Designing a minibinder against a Hahella DUF2845 protein

The target was a DUF2845 domain-containing protein from Hahella.

Target sequence: MVLSSGVKRLTLALLLCSVSASSWALRCGKDLVSESDLDYEVQAKCGPPEHISLIGYGLTDDKTREFKIERWIYRQPNKTLFILQFEAGKLVDISWKRAP

Starting binder: SVVEMLKRVVELLFDLIEMFESGDASAQDIQRLKQRIQQLLMQVKQQEPDEDEDQMLLQLEVIFAAIRAQGPGASEETRRLYRKRLRRVLDFLN

Predicted complex (target, then binder):
Amino acid sequence: MVLSSGVKRLTLALLLCSVSASSWALRCGKDLVSESDLDYEVQAKCGPPEHISLIGYGLTDDKTREFKIERWIYRQPNKTLFILQFEAGKLVDISWKRAP
Amino acid sequence: SVVEMLKRVVELLFDLIEMFESGDASAQDIQRLKQRIQQLLMQVKQQEPDEDEDQMLLQLEVIFAAIRAQGPGASEETRRLYRKRLRRVLDFLN
Repeated sequence: MVLSSGVKRLTLALLLCSVSASSWALRCGKDLVSESDLDYEVQAKCGPPEHISLIGYGLTDDKTREFKIERWIYRQPNKTLFILQFEAGKLVDISWKRAP
Repeated sequence: SVVEMLKRVVELLFDLIEMFESGDASAQDIQRLKQRIQQLLMQVKQQEPDEDEDQMLLQLEVIFAAIRAQGPGASEETRRLYRKRLRRVLDFLN
């Protein structure tokens, strides 16, 4: 009962985010991983990734600081590879493909 | 099987996009198609999909929600994105 209002609002927010964000989603157990999740939140939901690659650096809007761009790999059993891109520790993209 | 039911969901989602794009479908026909999609998604959940199948089910649920939220007002670019994503899921299921 406590969550009924919150669940309805979260469902509506997910619909709005899905329409505007255009990103794929990932489920880890009962948890959903979405754009804007922080790296430590993703690890709490999904555990450690199978692989992390540093793929580059970006610049802040004022060009005073660099931030890391990382790609994390999560493998599902046998078929699906999920690829999560983080910028400055924030999830900005989820993609997937058939595992090799 | 779960895979066959997921493929059927993909087909029905393509039909829903077409109904919204054409503008010729009645509200009743659209509602019946939505109900059919919802029923099939529930049937998939009852068949206890494996982890990979569950991820594809999740993607189709997200796509279905997005299509419903935009309705007939979706841009052609947005409809093209939905179709592209449905093809990605269908290719995975094949």

All structures and effects on binding here are a model's predictions, plausible guesses rather than measurements.

The first step swapped V62->L in the binder's third helix, for a variant predicted to bind more strongly than the start. Valine had only grazed the target's S18 and A25, whereas leucine rested against A25, and the binder's A66 also met the target's A21. The longer hydrophobic side chain probably closed a small gap. This became the current lead.

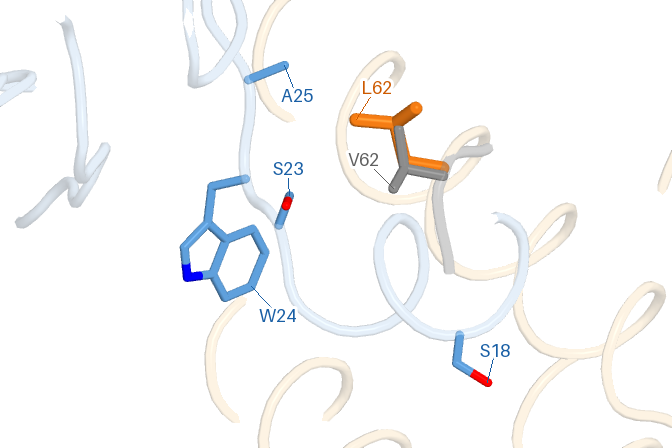
V62->L beside target S18, S23, W24 and A25, with the old side chain gray, the new one orange and target residues blue. Only one of the repeated predictions is pictured each time, with dashes for its possible hydrogen bonds; only those that persist from model to model count as bonds in the text.

Next came D52->L, M56->Q and L62->H, all in that helix. Against the current lead, this variant was predicted to bind far more weakly, and it could not be placed reliably. D52 had hydrogen-bonded to the target's N78, K79 and T80, which a leucine side chain cannot do. The other swaps put polar groups where hydrophobic ones had met target W96 and A25. Any of these could have been responsible.

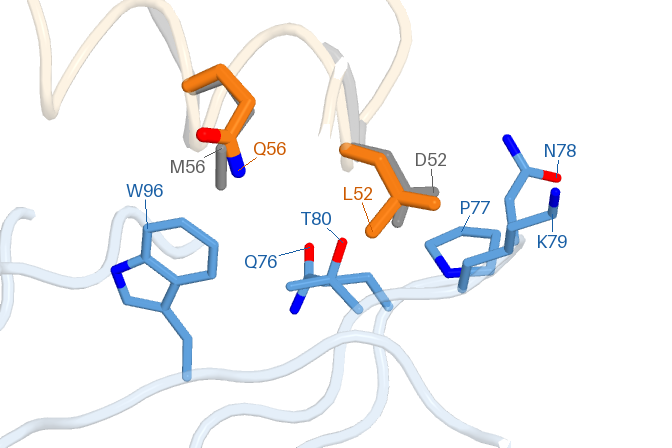
D52->L and M56->Q laid onto the earlier pose, near target Q76 through T80 and W96.

With E51->L and L58->A, the computed affinity decreased sharply. No dependable binding mode emerged. In the lead, E51 touched the target's P77, while L58 nestled among its A25, L26, R27 and L32. Alanine would probably leave that strand surface uncovered, although its effect was not separated from that of E51->L.

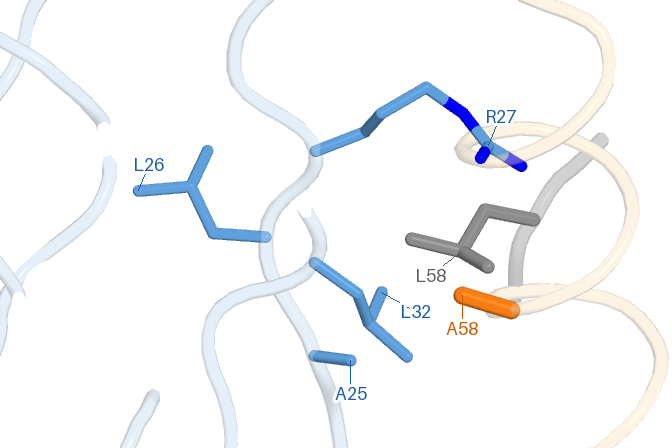
L58->A laid onto the earlier pose, with target A25, L26, R27 and L32.

After Q59->N, the predicted affinity was lower than the lead's. The shorter amide still lay against target W24 and hydrogen-bonded to the backbone of A25. The binder's L62 and I63 gained contact with W24, but its D52 lost hydrogen bonds to the target backbone at N78 and K79. Drawing one part of the helix closer may have loosened another.

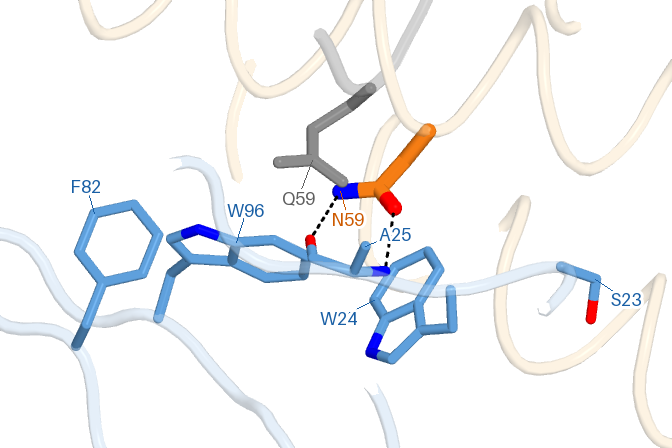
Q59->N among target S23, W24, A25, F82 and W96.

The variant with E51->S and, in the fourth helix, R85->Y and F92->M was expected to bind much more weakly than the lead. Serine added a hydrogen bond to target Q76. Tyrosine kept the contact with target W24 but lost arginine's hold on the S22 backbone and S23. Methionine lay along target T80 and W96 through R98, without the main-chain hydrogen bond to R98 that F92 had made. The fourth helix's losses may have outweighed the gains.

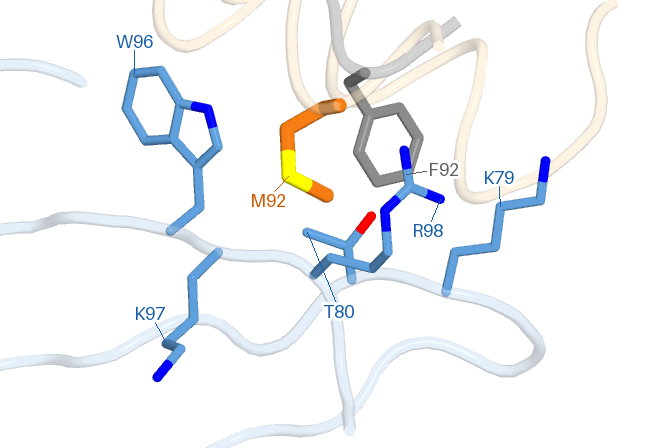
F92->M beside target K79, T80 and W96 through R98.

The following step paired Q59->E with F92->Y. Relative to the lead, predicted binding was far weaker, and the complex had no clear arrangement. Glutamate lacks the amide donor with which Q59 probably bonded to the target's A25 backbone, and tyrosine added a hydroxyl to a ring seated against target T80 and W96. Either might have been hard to accommodate.

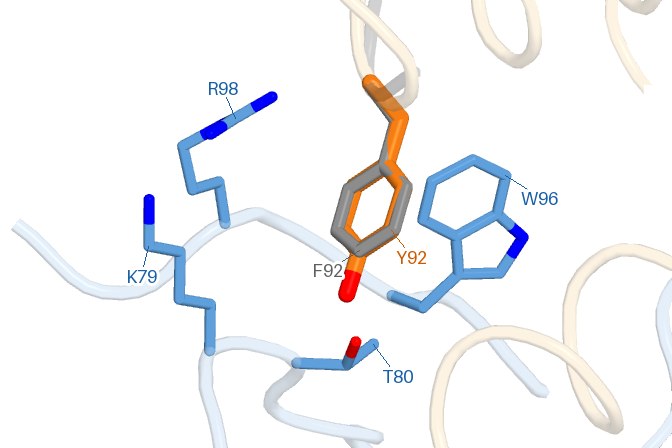
F92->Y laid onto the earlier pose, near target K79, T80, W96 and R98.

With Y82->H and R88->K, both in the fourth helix, the modelled affinity increased. Histidine gave up tyrosine's contact with target A21. Lysine did what arginine had done, lying against target W24 and W96 and hydrogen-bonding to the W96 backbone. The contacts did not explain the gain, and both swaps were carried forward in the new lead.

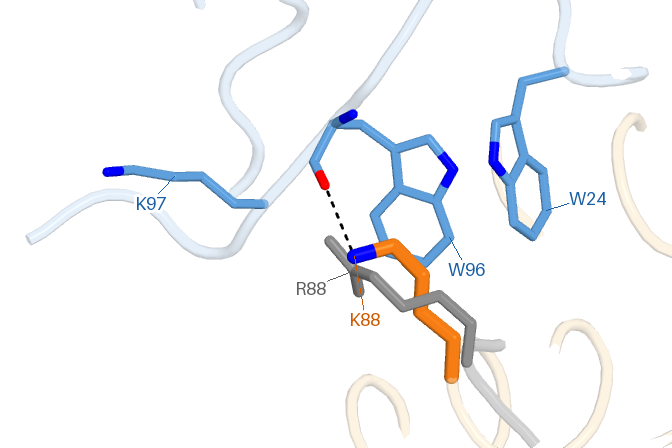
R88->K with target W24, W96 and K97.

After E51->L, R85->H and K88->R, the expected affinity was much lower, and the binder's position became uncertain. In the lead, these residues had met the target's P77, its S23 and W24, and its W24 and W96, respectively. Shortening residue 85 could have broken the hydrogen bond to S23, but this step did not isolate a cause.

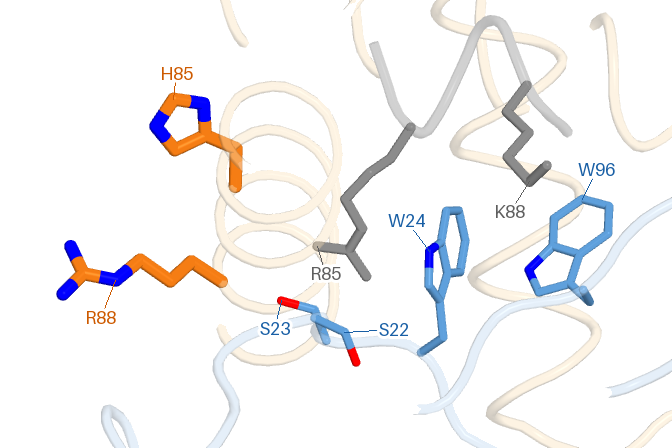
R85->H and K88->R laid onto the earlier pose, near target S22, S23, W24 and W96.

R85->H on its own was predicted to give far weaker binding than the lead. Histidine still touched target W24 but no longer reached S23. Across the interface, the binder's E51 left target P77, and its D52 lost contacts with target N78. In this background, arginine's reach seemed to help seat the whole binder.

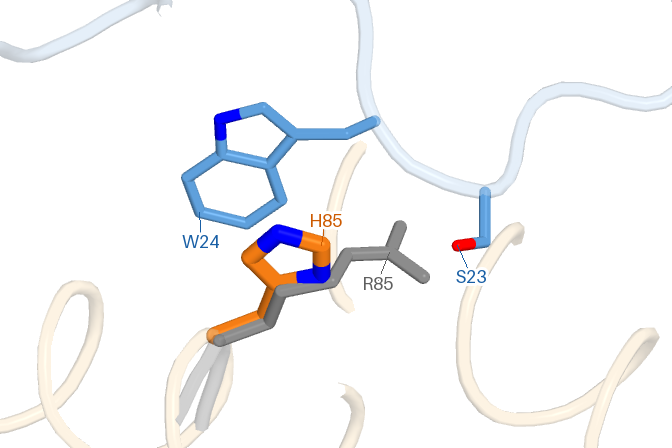
R85->H beside target S23 and W24, with the old binder laid onto the new pose.

Then came Q55->Y, M56->F and V89->T. Compared with the lead, the variant was expected to bind much less tightly, and no trustworthy placement was found. Q55 had hydrogen-bonded to the target's Q76 and R27 backbone, M56 had leaned on its W96, and V89 on its W24 and W96. The new rings may have crowded this region, while threonine brought a hydroxyl into a hydrophobic contact.

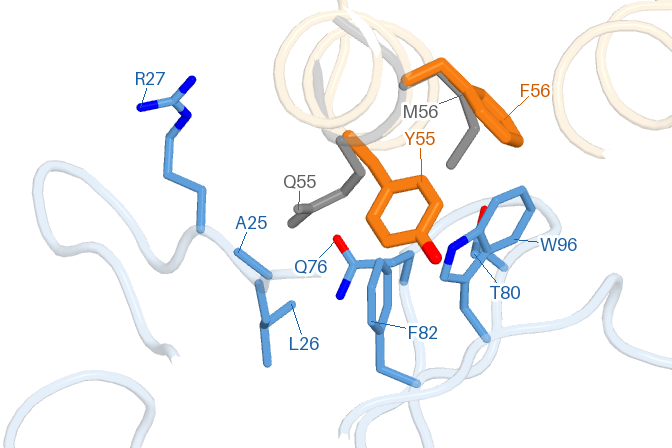
Q55->Y and M56->F laid onto the earlier pose, near target R27, Q76, F82 and W96.

The R85->L variant's predicted affinity fell steeply, leaving its binding mode unresolved. Leucine could supply neither arginine's length nor its hydrogen bond to target S23. A hydrophobic side chain next to target W24 was apparently not enough at this position.

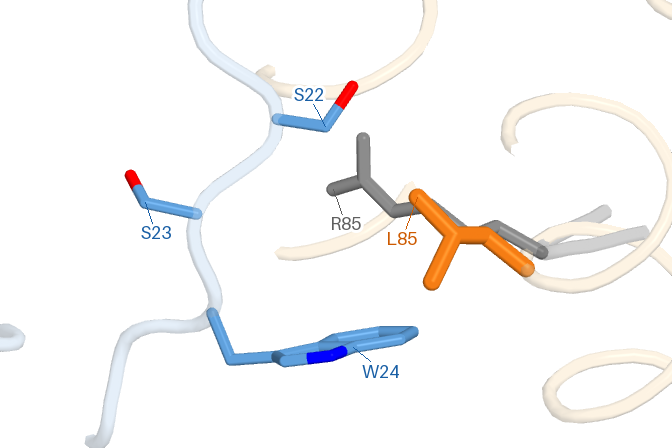
R85->L with target S22, S23 and W24.

After Q47->G, Q59->N and R85->H together, the computed affinity was higher than the lead's. The binder shifted on the target. H85 stayed against target W24 and hydrogen-bonded to E35, where arginine had bonded to S23, while N59 preserved glutamine's contacts with target W24 and the A25 backbone. The binder's Q55 gained target W96 and its L62 gained target S23, as some contacts with the target's P77 and N78 fell away.

Residue 47, in the binder's second helix, made no lasting target contact before or after. Since Q59->N and R85->H had each lost alone, the gain probably depended on the combination and the new seating, though glycine's part remained unclear. All three swaps entered the current lead.

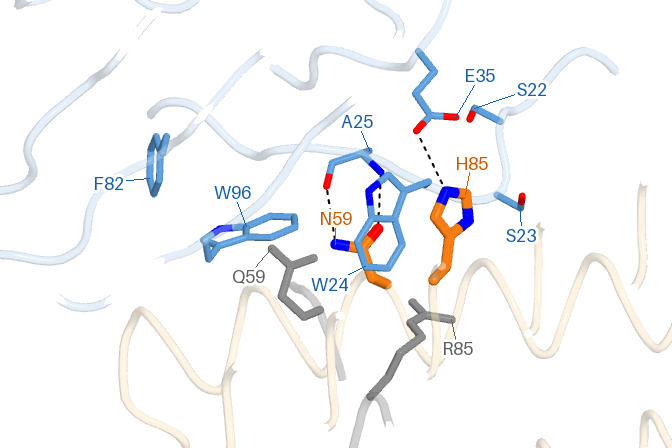
Q59->N and R85->H among target S22 through A25, E35, F82 and W96.

The variant with Q55->S, K88->L and F92->G was predicted to bind far more weakly than this lead. It found no convincing position on the target. K88 had by now formed a salt bridge with target D93 and hydrogen bonds to S95 and the I94 backbone, none of them available to leucine. Glycine removed the ring covering target T80 and W96 through R98, and serine was probably too short to reach the target's R27 backbone.

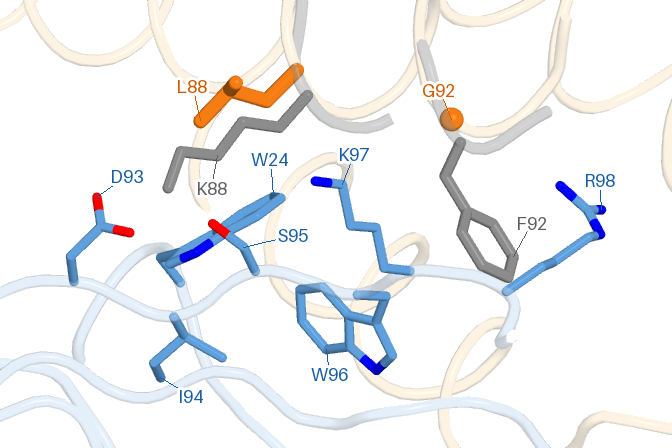
K88->L and F92->G laid onto the earlier pose, with target W24 and D93 through R98.

For Q55->N versus the lead, the predicted binding was weaker. Glutamine had hydrogen-bonded to the target's R27 backbone and pressed against R27 and W96, whereas asparagine only brushed these and F82. The binder's F92 also lost its main-chain bond to target R98. With the amide retained and just a methylene removed, reach looked like the deciding factor.

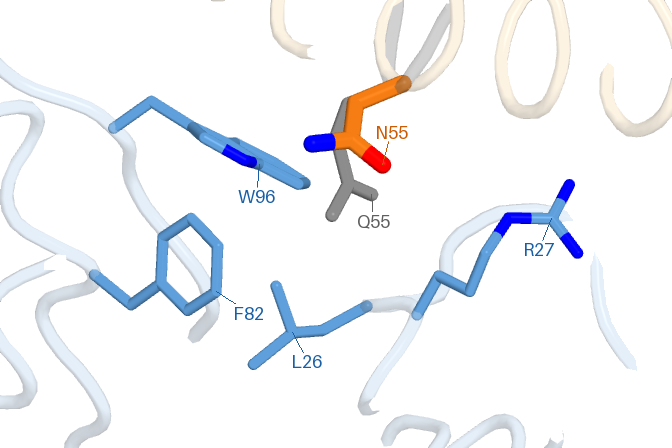
Q55->N beside target L26, R27, F82 and W96.

With N59->M, the modelled affinity decreased greatly. Methionine contacted target W24, A25 and W96 but could not replace asparagine's hydrogen bond to the A25 backbone, and contacts around the binder's D52 and Q55 rearranged. Added hydrophobic surface seemed a poor exchange for a polar partner to that backbone.

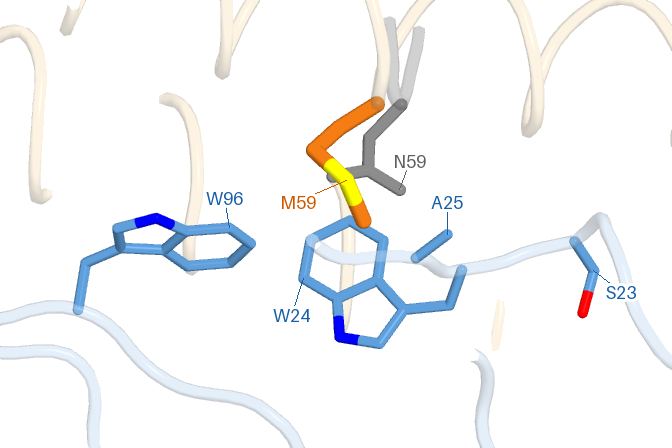
N59->M with target S23, W24, A25 and W96.

After L62->Q and K84->S, the predicted affinity was much lower. Glutamine kept leucine's contact with target S23 and gained a hydrogen bond to the A25 backbone, but left W24. Serine lost lysine's salt bridge with target D93. The new bond apparently failed to make up for one or both losses.

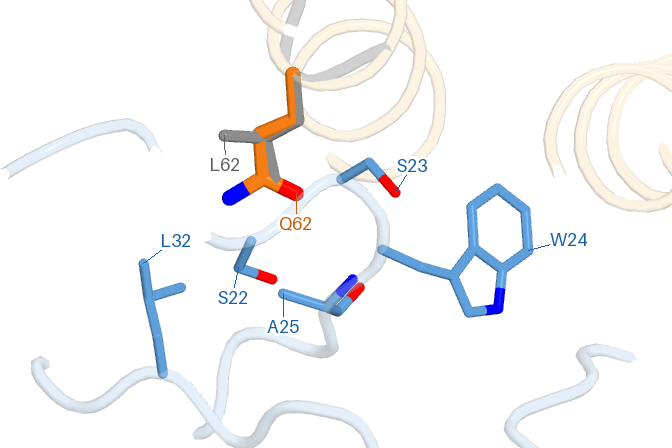
L62->Q near target S22 through A25 and L32.

The variant carrying Q55->L and L93->F was expected to bind much more weakly than the lead. L55 lay against target F82 and W96, giving up glutamine's hold on R27, and the binder's L58 lost R27 too. Residue 93 only skimmed target R98 in either form. That made position 55 the likelier cause, without proving it.

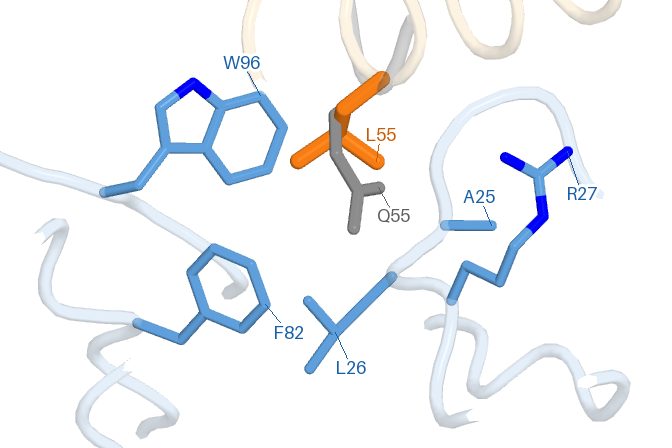
Q55->L among target A25, L26, R27, F82 and W96.

Another step combined L33->V with K88->R. Set against the lead, predicted binding was far weaker. Arginine kept lysine's contacts with target W24, D93 and I94 but lost the hydrogen bond to S95, and the binder's K84 lost its salt bridge to D93. The bulkier charged group may have disturbed this network. Residue 33, in the second helix, had no steady contact with the target either way, but could have altered the binder's own packing.

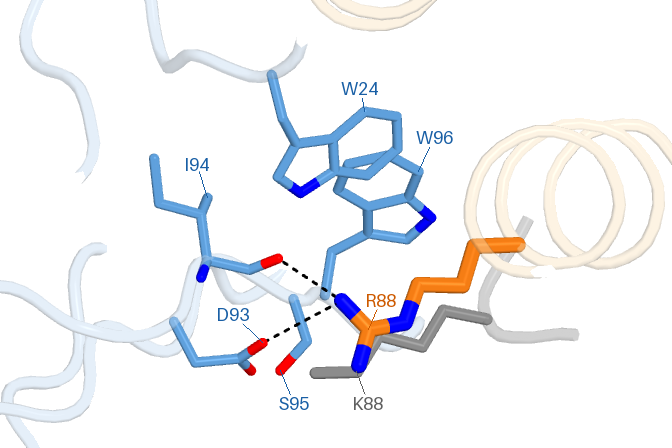
K88->R beside target W24 and D93 through W96.

With D54->A and Q55->L, the expected affinity dropped sharply. Alanine removed the salt bridge to target R27, while leucine lost glutamine's hydrogen bond to that residue's backbone and touched only target F82. Releasing both the side chain and the backbone of R27 was a plausible cause.

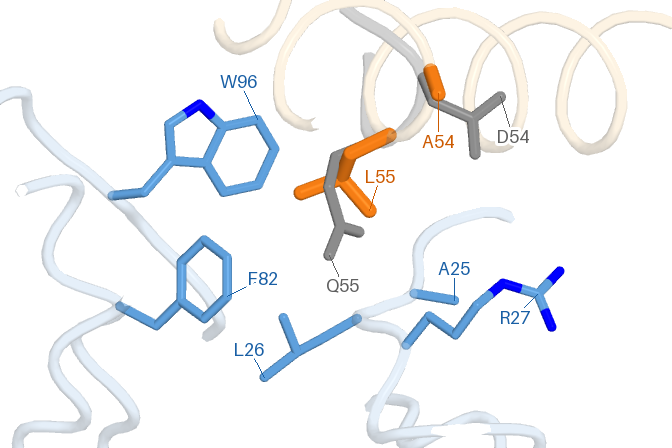
Q55->L and D54->A with target A25, L26, R27, F82 and W96.

The best design overall carried Q47->G, Q59->N, V62->L, Y82->H, R85->H and R88->K. It was predicted to bind far better than the start, through a confidently modelled interface.

Final binder: SVVEMLKRVVELLFDLIEMFESGDASAQDIQRLKQRIQQLLMQVKQGEPDEDEDQMLLNLELIFAAIRAQGPGASEETRRLHRKHLRKVLDFLN

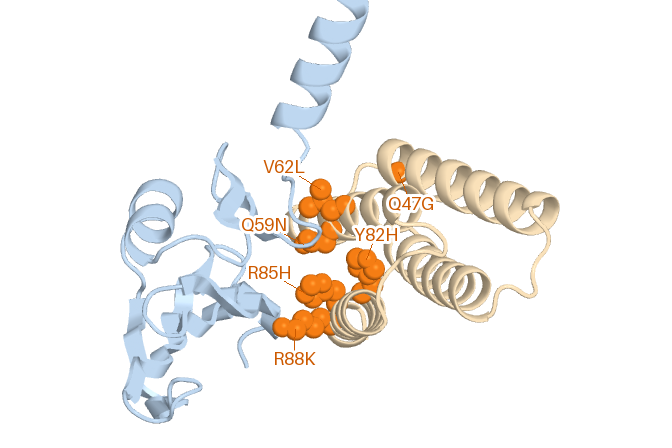
The whole final complex, with the target pale blue, the binder pale orange and side chains that differ from the start as orange spheres.

Taken together, the predictions favored a binder whose third and fourth helices covered the target's W24 and W96 and made polar contacts with the neighboring strands. Hydrophobic side chains suited the covering positions: binder L62, I63 and V89 on target W24, M56 and F92 on target W96, and L58 along target R27. Leucine did better than valine at 62, while the evidence for 56, 58, 89 and 92 came from combined swaps, and 63 was never varied.

The polar positions called for particular lengths and chemistry. The predictions favored glutamine at 55 to reach the target's R27 backbone, an amide at 59 for its A25 backbone, and aspartates at 52 for its N78 and T80 and at 54 for its R27. Lysines at 84 and 88 paired with target D93, although neither they nor the aspartates were tested singly. Position 85 did best with a hydrogen bond to the target, from arginine to the S22 and S23 loop in the original seating, or from histidine to E35 in the shifted one.

The predictions argued against shortening Q55, putting purely hydrophobic side chains at 55, 59 or 85, and, less certainly, trimming L58 or F92 or giving up the salt bridges. N59 and H85 were favored only when introduced together with G47, so those three are best treated as a set.